# Designing a minibinder against methionyl-tRNA formyltransferase

The surface this binder covers on Dermabacter methionyl-tRNA formyltransferase consists mostly of loops, where charged side chains mix with hydrophobic residues and exposed backbone. The binder is a helical protein of 68 residues.

Target sequence: MRILFAGTPDVAATCLSALADSSHEVVGVLTQPDARGKRGKSLVPSPVAVLAQELGIPSFKPADARSAETREWIRESGAEVAAVVAYGQILERPVLESLPGGFFNLHFSLLPALRGAAPVQRAIEQGLQETGLSVFKLDEGLDTGALARQEPHSIAPLATAGELLEDMAEHGARVLVEVMDELGRGTLTLTPQEEEGASYARKLRADEARIYPARPAREVAAHIRAFAPNPGAFTSVRGSRLKVLGVGNTEAPEGMSLAPGEFGVTKKHVFLGTATEPLELTLVGPAGKKHMAAADWARGVRLETGERMEEESAS

Starting binder sequence: MTEKELSERYLANILMMHFGDDWKKLIKGIKEDPDEFKEKNDEAFKEIMGEDYKLYEELKNKFVELNK

This is the structural model for those sequences.
Amino acid sequence: MRILFAGTPDVAATCLSALADSSHEVVGVLTQPDARGKRGKSLVPSPVAVLAQELGIPSFKPADARSAETREWIRESGAEVAAVVAYGQILERPVLESLPGGFFNLHFSLLPALRGAAPVQRAIEQGLQETGLSVFKLDEGLDTGALARQEPHSIAPLATAGELLEDMAEHGARVLVEVMDELGRGTLTLTPQEEEGASYARKLRADEARIYPARPAREVAAHIRAFAPNPGAFTSVRGSRLKVLGVGNTEAPEGMSLAPGEFGVTKKHVFLGTATEPLELTLVGPAGKKHMAAADWARGVRLETGERMEEESAS
Amino acid sequence: MTEKELSERYLANILMMHFGDDWKKLIKGIKEDPDEFKEKNDEAFKEIMGEDYKLYEELKNKFVELNK
Repeated sequence: MRILFAGTPDVAATCLSALADSSHEVVGVLTQPDARGKRGKSLVPSPVAVLAQELGIPSFKPADARSAETREWIRESGAEVAAVVAYGQILERPVLESLPGGFFNLHFSLLPALRGAAPVQRAIEQGLQETGLSVFKLDEGLDTGALARQEPHSIAPLATAGELLEDMAEHGARVLVEVMDELGRGTLTLTPQEEEGASYARKLRADEARIYPARPAREVAAHIRAFAPNPGAFTSVRGSRLKVLGVGNTEAPEGMSLAPGEFGVTKKHVFLGTATEPLELTLVGPAGKKHMAAADWARGVRLETGERMEEESAS
Repeated sequence: MTEKELSERYLANILMMHFGDDWKKLIKGIKEDPDEFKEKNDEAFKEIMGEDYKLYEELKNKFVELNK
């Protein structure tokens, strides 16, 4: 089939690569405009835009996808159908009707559960052991369209949201190609979504990312994992912000007793006191520094067992 | 779908994205007294929605206009 691809981040580029490597032809790419980097001087193209250029696929980067220009560009592309992965702009009814085959979205939950912006992160935060992916035909609602395919996906006990999202993108890329194969053969079946069991995975906010250690270790771990790597769960140590980006399953030494928010240090490991057992920290991001092993950070700053993270005062 | 129904759907979508399951309560508040809702919530909504606030305001204003 002739496919229009819409997507922006690295996980979308994984799906674009799989479609371009298939029997289908990707005739155009819709992606977000170039954005400023952290320094604010140069514009950086999206991962999808970079891949489209490498593959010689025409791309379009509207500031607002609702525009008539966007609809005209889509119609002139010669596409029969669109595949959408993490595009990041609203596709309203006039755009959705601009292709005869419609627009099929890959979503990283078992719909109707976890509709919205952050399904992978909220699945981890809730402590789920299994999530999944859904391919569905876009309609006017937020992730409400008829289902083409659903497949479960296990959540590894220590996986971060970033790691899980990468794995699910590889899985979803294969499923997306299969759905496009079925659509091209005329064998694809769509099933309306039931509203029973609908829930919403709202965007992560930076103010949610703070670590609150006076909770069970499994809940502190789920929070850290859900926010890793972006925006990164955080605390403050000696007046400096510290991101915590990974957790482990090493048991603390016998006799190490930590109050919630106290650090424990050995030669090889760093632990955080919780409301229950100590939690191993594996990867941290000190302010203004590259991400590093927690043990290397602790050694470099001479962190001592019993030292506490700074608490935010109730006021 | 009518224009009125679409306006409610699009407003609901952006509220679902930022506020999750609270979206129905928020639409109800906007419908009941849009000026009071704006006065009470606008600063928090700008902070929460960031770049999406401009789109939210556009969708909200259209919803309010069509529901007079």

At the start, binder helix 1 meets target Glu92, Arg93 and the loop from Glu140 to Leu142, and extends to target Tyr200 and Lys203. Helix 2 also touches target Tyr200, helix 3 reaches target Arg205, and helix 4 faces target Arg66, Ile90 and Lys203.

All structures and outcomes here are computed, so experiments might tell a different story. Each trial edits the current lead, meaning the best binder so far, which is initially the starting design.

## Trial 1

Q: What happens on changing glutamate 58 to phenylalanine in binder helix 4?

A: Predicted affinity decreases sharply, and the edit is dropped. Glu58 forms a salt bridge with target Arg66, whereas the variant has no reliably modelled placement. Phenylalanine cannot supply a negative charge, which suggests that this pairing helps anchor the binder.

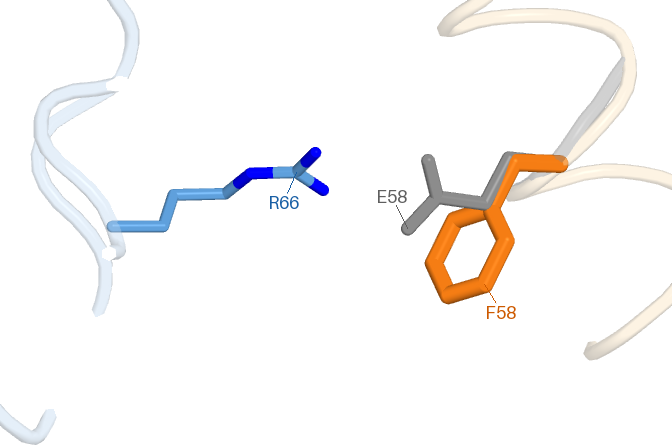
Glutamate 58 to phenylalanine near target Arg66, overlaid on the earlier pose, with the old side chain gray, the new one orange and target residues blue. Only one of the repeated predictions is pictured each time, with dashes for its possible hydrogen bonds; the description keeps to bonds found in a majority of the models.

## Trial 2

Q: How does the binder respond to changing leucine 55 to glutamine, also in helix 4?

A: Predicted affinity stays about the same, and the current lead keeps leucine. Leu55 rests against target Ile90, while the polar glutamine only grazes that residue and target Arg66. This hydrophobic contact seems to contribute little.

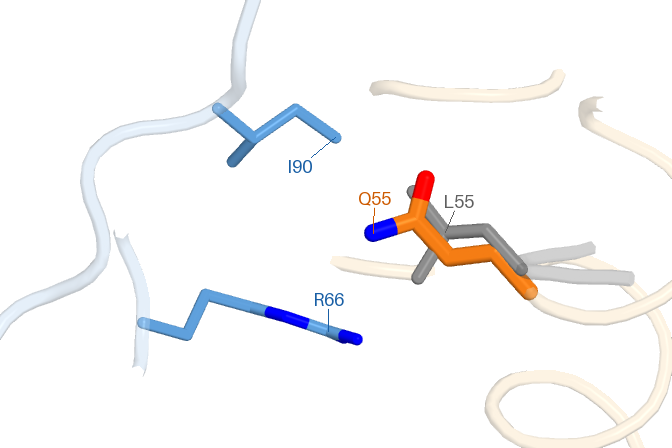
Leucine 55 to glutamine, with target Arg66 and Ile90.

## Trial 3

Q: What follows from changing glutamate 58 to lysine and leucine 59 to phenylalanine in helix 4?

A: There is a large decrease in predicted affinity, so neither edit stays. Leu59 only brushes target Arg66 and Glu92, and the variant's binding position is uncertain. Lysine probably turns the attraction between binder position 58 and target Arg66 into repulsion, although the phenylalanine may share the blame.

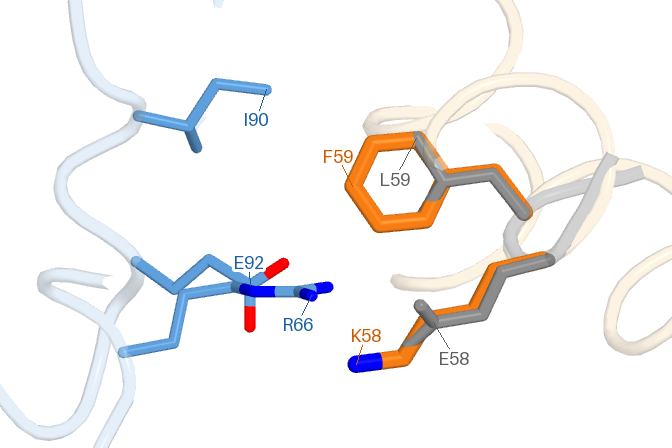
Glutamate 58 to lysine and leucine 59 to phenylalanine, overlaid on the earlier pose beside target Arg66, Ile90 and Glu92.

## Trial 4

Q: What comes of changing methionine 1 to asparagine, tyrosine 10 to arginine and aspartate 21 to leucine?

A: Predicted affinity decreases steeply, and all three are discarded. In the current lead, terminal Met1 touches target Glu140, and loop residue Asp21 skims target Ser199 and Tyr200. Tyr10, in helix 1, lies against target Glu92 and Glu140 and hydrogen-bonds to the Arg93 backbone. No dependable complex emerges for the variant, and the edits' effects cannot be separated.

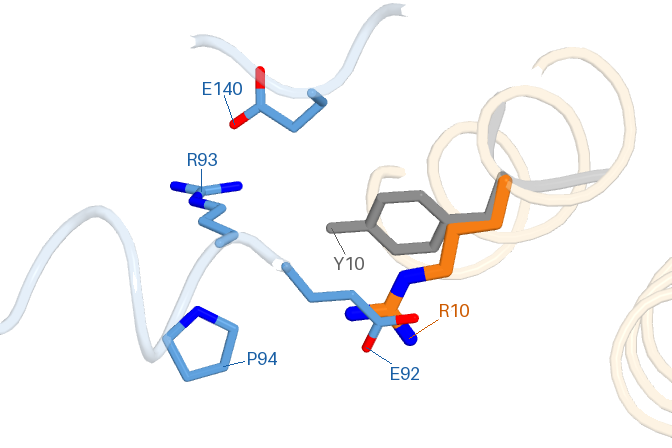
Tyrosine 10 to arginine, overlaid on the earlier pose beside target Glu92, Arg93, Pro94 and Glu140.

## Trial 5

Q: What is the effect of changing methionine 16 to tyrosine in helix 1 and isoleucine 48 to asparagine in helix 3?

A: The pair greatly decreases predicted affinity and is set aside. Met16 nestles against target Leu142 and Tyr200, while Ile48 touches target Arg205. The variant cannot be placed with confidence. A rigid ring may fit poorly where flexible methionine sits, but losing the isoleucine could also matter.

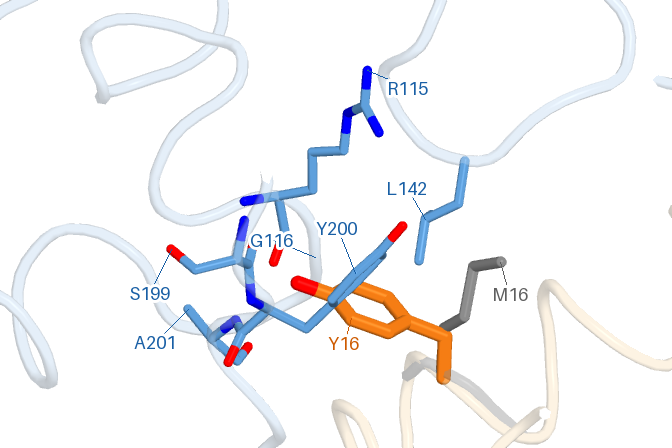
Methionine 16 to tyrosine, overlaid on the earlier pose among target residues including Leu142 and Tyr200.

## Trial 6

Q: What happens on changing asparagine 41 to phenylalanine in helix 3?

A: Predicted affinity increases greatly, and this variant becomes the current lead. Neither side chain keeps a steady hold on the target, so contacts do not explain the gain. One possibility is that phenylalanine improves packing within the binder.

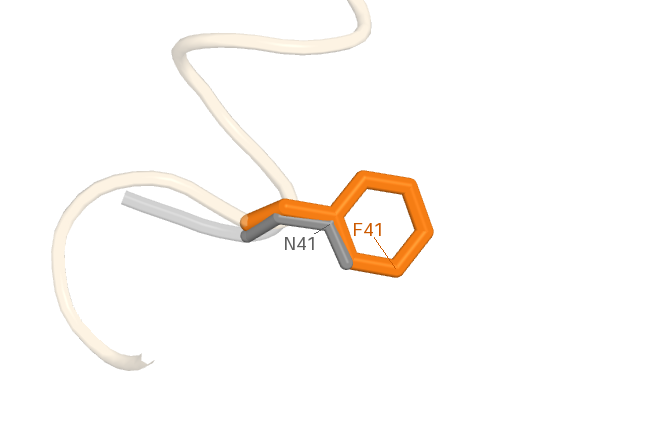
Asparagine 41 to phenylalanine, with no target residue near enough to draw.

## Trial 7

Q: What follows from changing arginine 9 to histidine and asparagine 13 to phenylalanine in helix 1?

A: Predicted affinity decreases markedly, and the current lead stands. Arg9 lies against target Glu140 and Gly141, which histidine scarcely reaches. Asn13 hydrogen-bonds to the backbone of target Glu140 and Leu142, whereas phenylalanine offers only packing against target Ile90 and Leu142. Binder Tyr10 also loses its bond to target Arg93, though binder His18 gains contact with target Lys203. The added packing apparently cannot make up for the lost hydrogen bonds, but neither edit is tested alone.

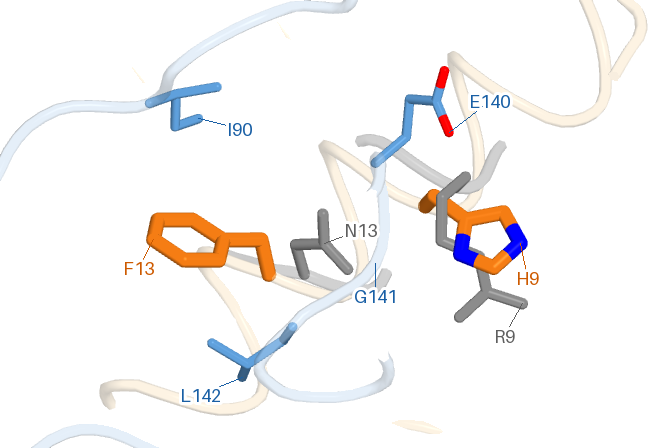
Asparagine 13 to phenylalanine and arginine 9 to histidine, with target Ile90, Glu140, Gly141 and Leu142.

## Trial 8

Q: What comes of changing phenylalanine 19 to tyrosine, glycine 20 to asparagine and leucine 55 to alanine?

A: A large decrease in predicted affinity rules out the set. Phe19, ending helix 1, and Gly20, in the following loop, lightly touch target Arg202, and Gly20 also grazes target Tyr200. The variant has no convincing bound arrangement. The turn may need glycine's backbone freedom, though the added hydroxyl or the shortened side chain facing target Ile90 could also be responsible.

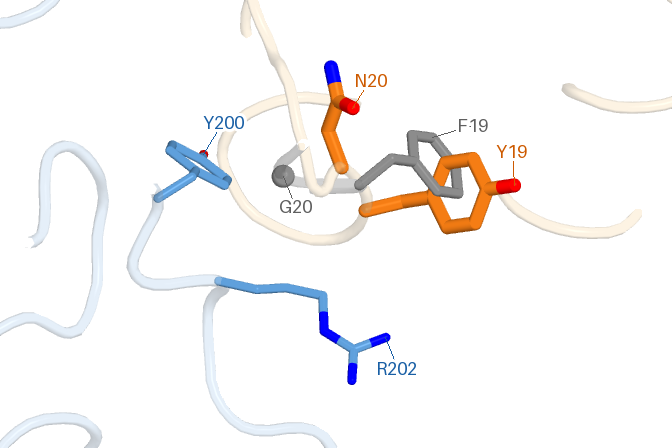
Glycine 20 to asparagine and phenylalanine 19 to tyrosine, with target Tyr200 and Arg202.

## Trial 9

Q: How does the binder respond to changing methionine 17 to tyrosine in helix 1?

A: Predicted affinity is essentially unchanged, so methionine stays. Tyrosine trades packing against target Leu142 for packing against target Ala117 and Lys203. Both versions form a backbone-to-backbone hydrogen bond with Lys203, which may explain the tolerance.

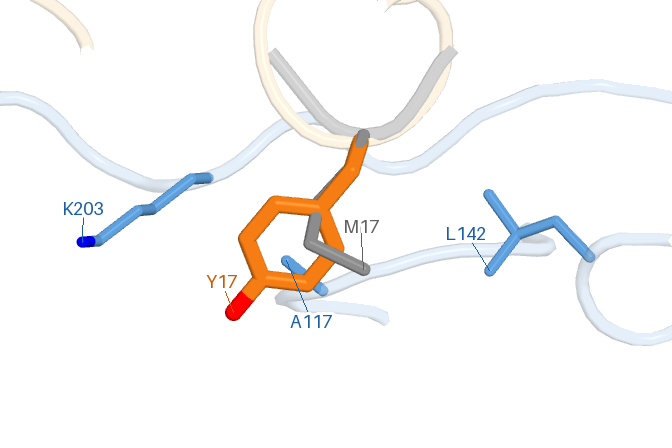
Methionine 17 to tyrosine, with target Ala117, Leu142 and Lys203.

## Trial 10

Q: What is the effect of changing aspartate 21 to glutamate in the loop after helix 1 and leucine 59 to lysine in helix 4?

A: Predicted affinity increases, and both edits join the current lead. The longer Glu21 settles against target Tyr200, which aspartate hardly reaches. Lys59 replaces leucine's glancing contacts with a salt bridge to target Glu92, despite sitting near the positive target Arg66. Binder Tyr10 loses its packing against target Glu140. Either new contact, or both, could account for the gain.

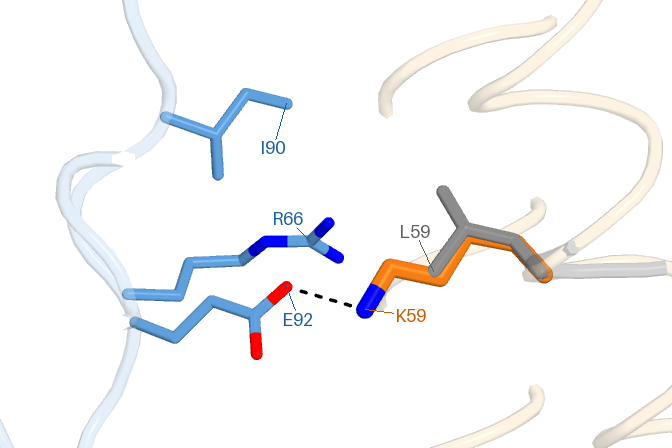
Leucine 59 to lysine, with target Arg66, Ile90 and Glu92.

## Trial 11

Q: What happens on changing methionine 17 to phenylalanine and lysine 59 to glutamate?

A: Together they decrease predicted affinity, and neither is kept. Phe17 preserves the backbone bond to target Lys203 and adds packing there and on target Ala117. Glu59 swaps partners, pairing with target Arg66 while facing the like charge of target Glu92. Binder Met1 and Tyr10 gain contact with target Glu140, but binder Asp52 loses its salt bridge to Lys203. Since position 17 tolerates tyrosine, the charge reversal is the likelier cause, though this is unproven.

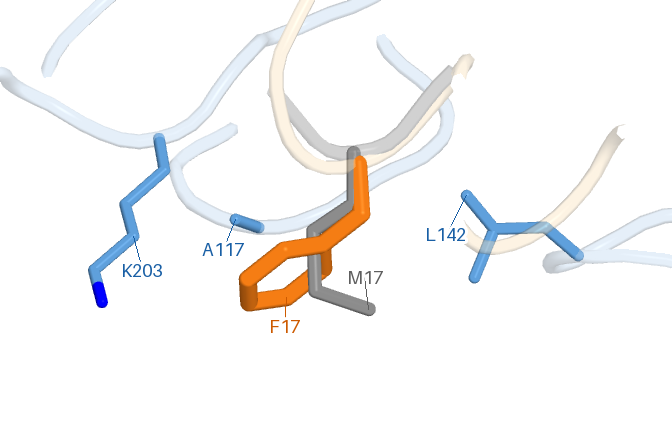
Methionine 17 to phenylalanine, with target Ala117, Leu142 and Lys203.

## Trial 12

Q: What follows from changing glutamate 21 to tyrosine in the binder loop?

A: Predicted affinity decreases sharply, so glutamate remains. Glu21 leans on target Tyr200, but with tyrosine the binder finds no trustworthy position. A bulky, uncharged ring seems poorly suited to this loop.

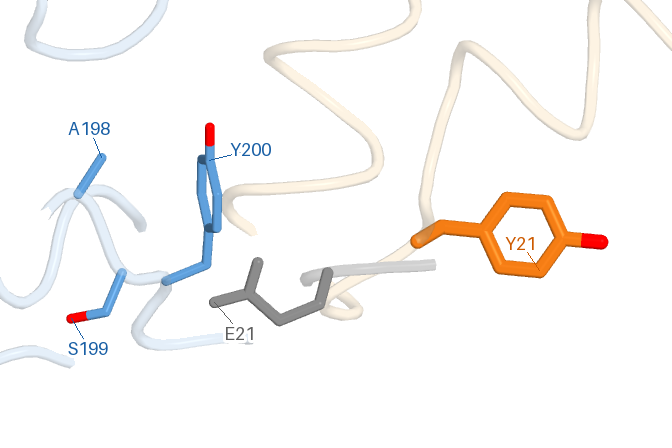
Glutamate 21 to tyrosine, overlaid on the earlier pose beside target Ala198, Ser199 and Tyr200.

## Trial 13

Q: What comes of changing lysine 25 to glutamate in helix 2?

A: Predicted affinity holds roughly level, and the edit is not carried forward. Neither residue makes lasting contact with the target, which probably explains why reversing this charge matters so little.

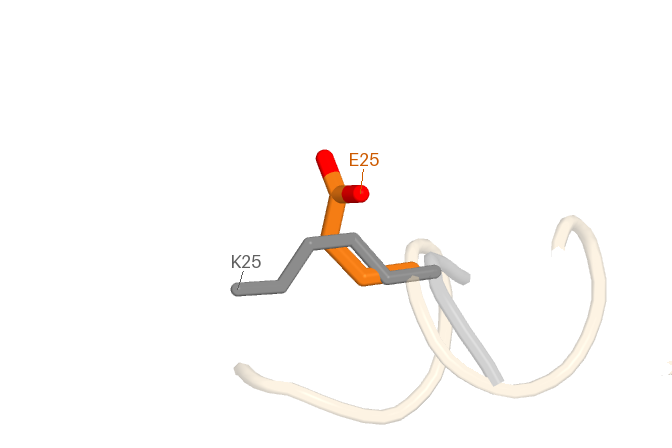
Lysine 25 to glutamate, with no target residue near enough to draw.

## Trial 14

Q: How does the binder respond to changing methionine 16 to phenylalanine and phenylalanine 19 to tyrosine in helix 1?

A: The result is a steep decrease in predicted affinity, and both edits are dropped. Met16 sits against target Leu142 and Tyr200 and Phe19 skims target Arg202, while the variant's placement is unresolved. Aromatics at position 16 have now appeared in two poor variants, but so has Tyr19, leaving both under suspicion.

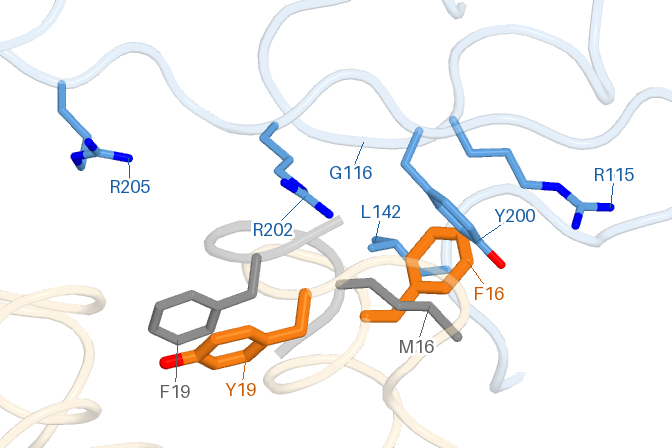
Methionine 16 to phenylalanine and phenylalanine 19 to tyrosine, overlaid on the earlier pose among target residues including Leu142, Tyr200 and Arg202.

## Trial 15

Q: What is the effect of changing tryptophan 23 to leucine in helix 2 and glutamate 58 to asparagine in helix 4?

A: Predicted affinity decreases greatly, leaving the current lead in place. The edits remove both a broad ring resting on target Tyr200 and the charge paired with target Arg66, and no credible complex results. This fits the earlier losses at position 58, so the importance of Trp23 remains open.

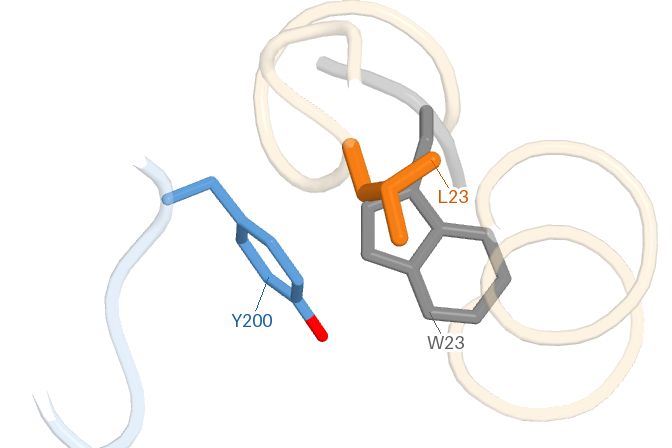
Tryptophan 23 to leucine, overlaid on the earlier pose beside target Tyr200.

## Trial 16

Q: What happens on changing arginine 9 to glutamine, glycine 29 to alanine and lysine 60 to tyrosine?

A: An increase in predicted affinity brings all three into the current lead. Gln9 retains arginine's packing against target Glu140 and Gly141, and binder Tyr10 regains contact with Glu140. Positions 29 and 60, in helices 2 and 4, have no persistent target contact before or after. Alanine may stabilize its helix better than glycine, but no single edit can be credited.

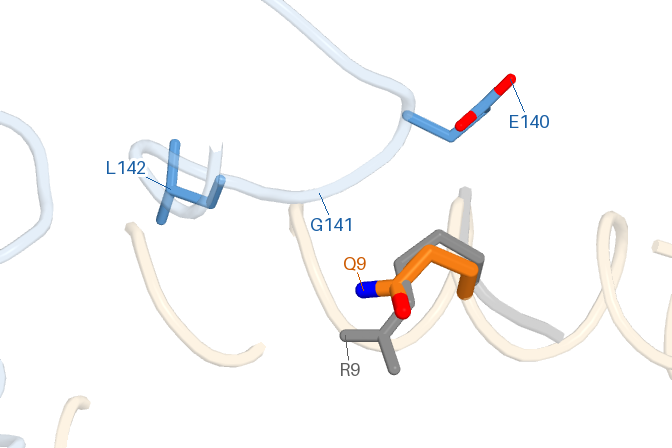
Arginine 9 to glutamine, with target Glu140, Gly141 and Leu142.

## Trial 17

Q: What follows from changing glutamate 21 to isoleucine in the binder loop?

A: Predicted affinity decreases steeply, and glutamate is retained. In the current lead, Glu21 both rests against target Tyr200 and hydrogen-bonds to its backbone. The variant has no reliable bound position, perhaps because isoleucine's branched, nonpolar side chain cannot form that bond.

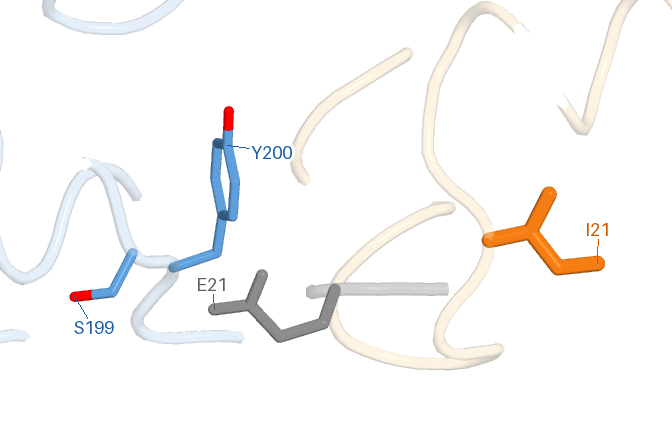
Glutamate 21 to isoleucine, overlaid on the earlier pose beside target Ser199 and Tyr200.

## What this target wants from a binder

The best design comes from trial 16 and differs from the start by Gln9, Glu21, Ala29, Phe41, Lys59 and Tyr60. Its predicted affinity is far higher than the starting binder's, and its interface is modelled with confidence.

Final binder sequence: MTEKELSEQYLANILMMHFGEDWKKLIKAIKEDPDEFKEKFDEAFKEIMGEDYKLYEEKYNKFVELNK

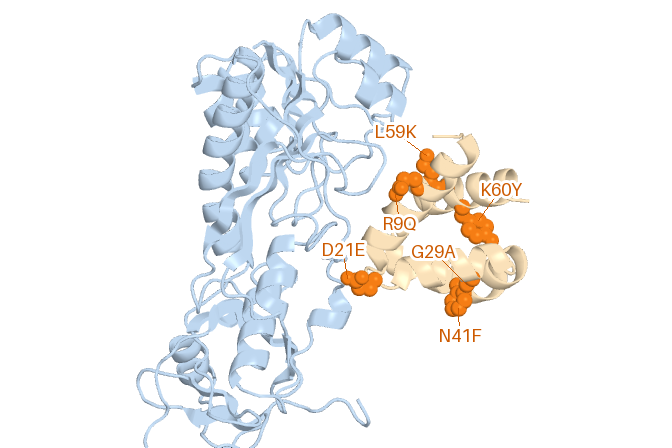
The final complex, with the target pale blue, the binder pale orange and side chains that differ from the start as orange spheres.

The predictions most clearly favor glutamate at binder position 58, paired with target Arg66, and an acidic residue at position 21, where glutamate reaches target Tyr200. They also favor Phe41, away from the contacts, and more tentatively Lys59 beside target Glu92.

Along helix 1, where the evidence comes mostly from combined edits, the favored designs keep aromatic Tyr10 and polar Asn13 bonding to target backbone, and flexible, hydrophobic Met16 against target Leu142 and Tyr200. Binder position 17 bonds to target Lys203 through its backbone and accepts tyrosine, while position 55 accepts glutamine.

The predictions argue against removing the negative charge at binder position 58 or putting hydrophobic or aromatic residues at 21. With less certainty, they also disfavor rings at 13 or 16, tyrosine at 19 and glutamate at 59.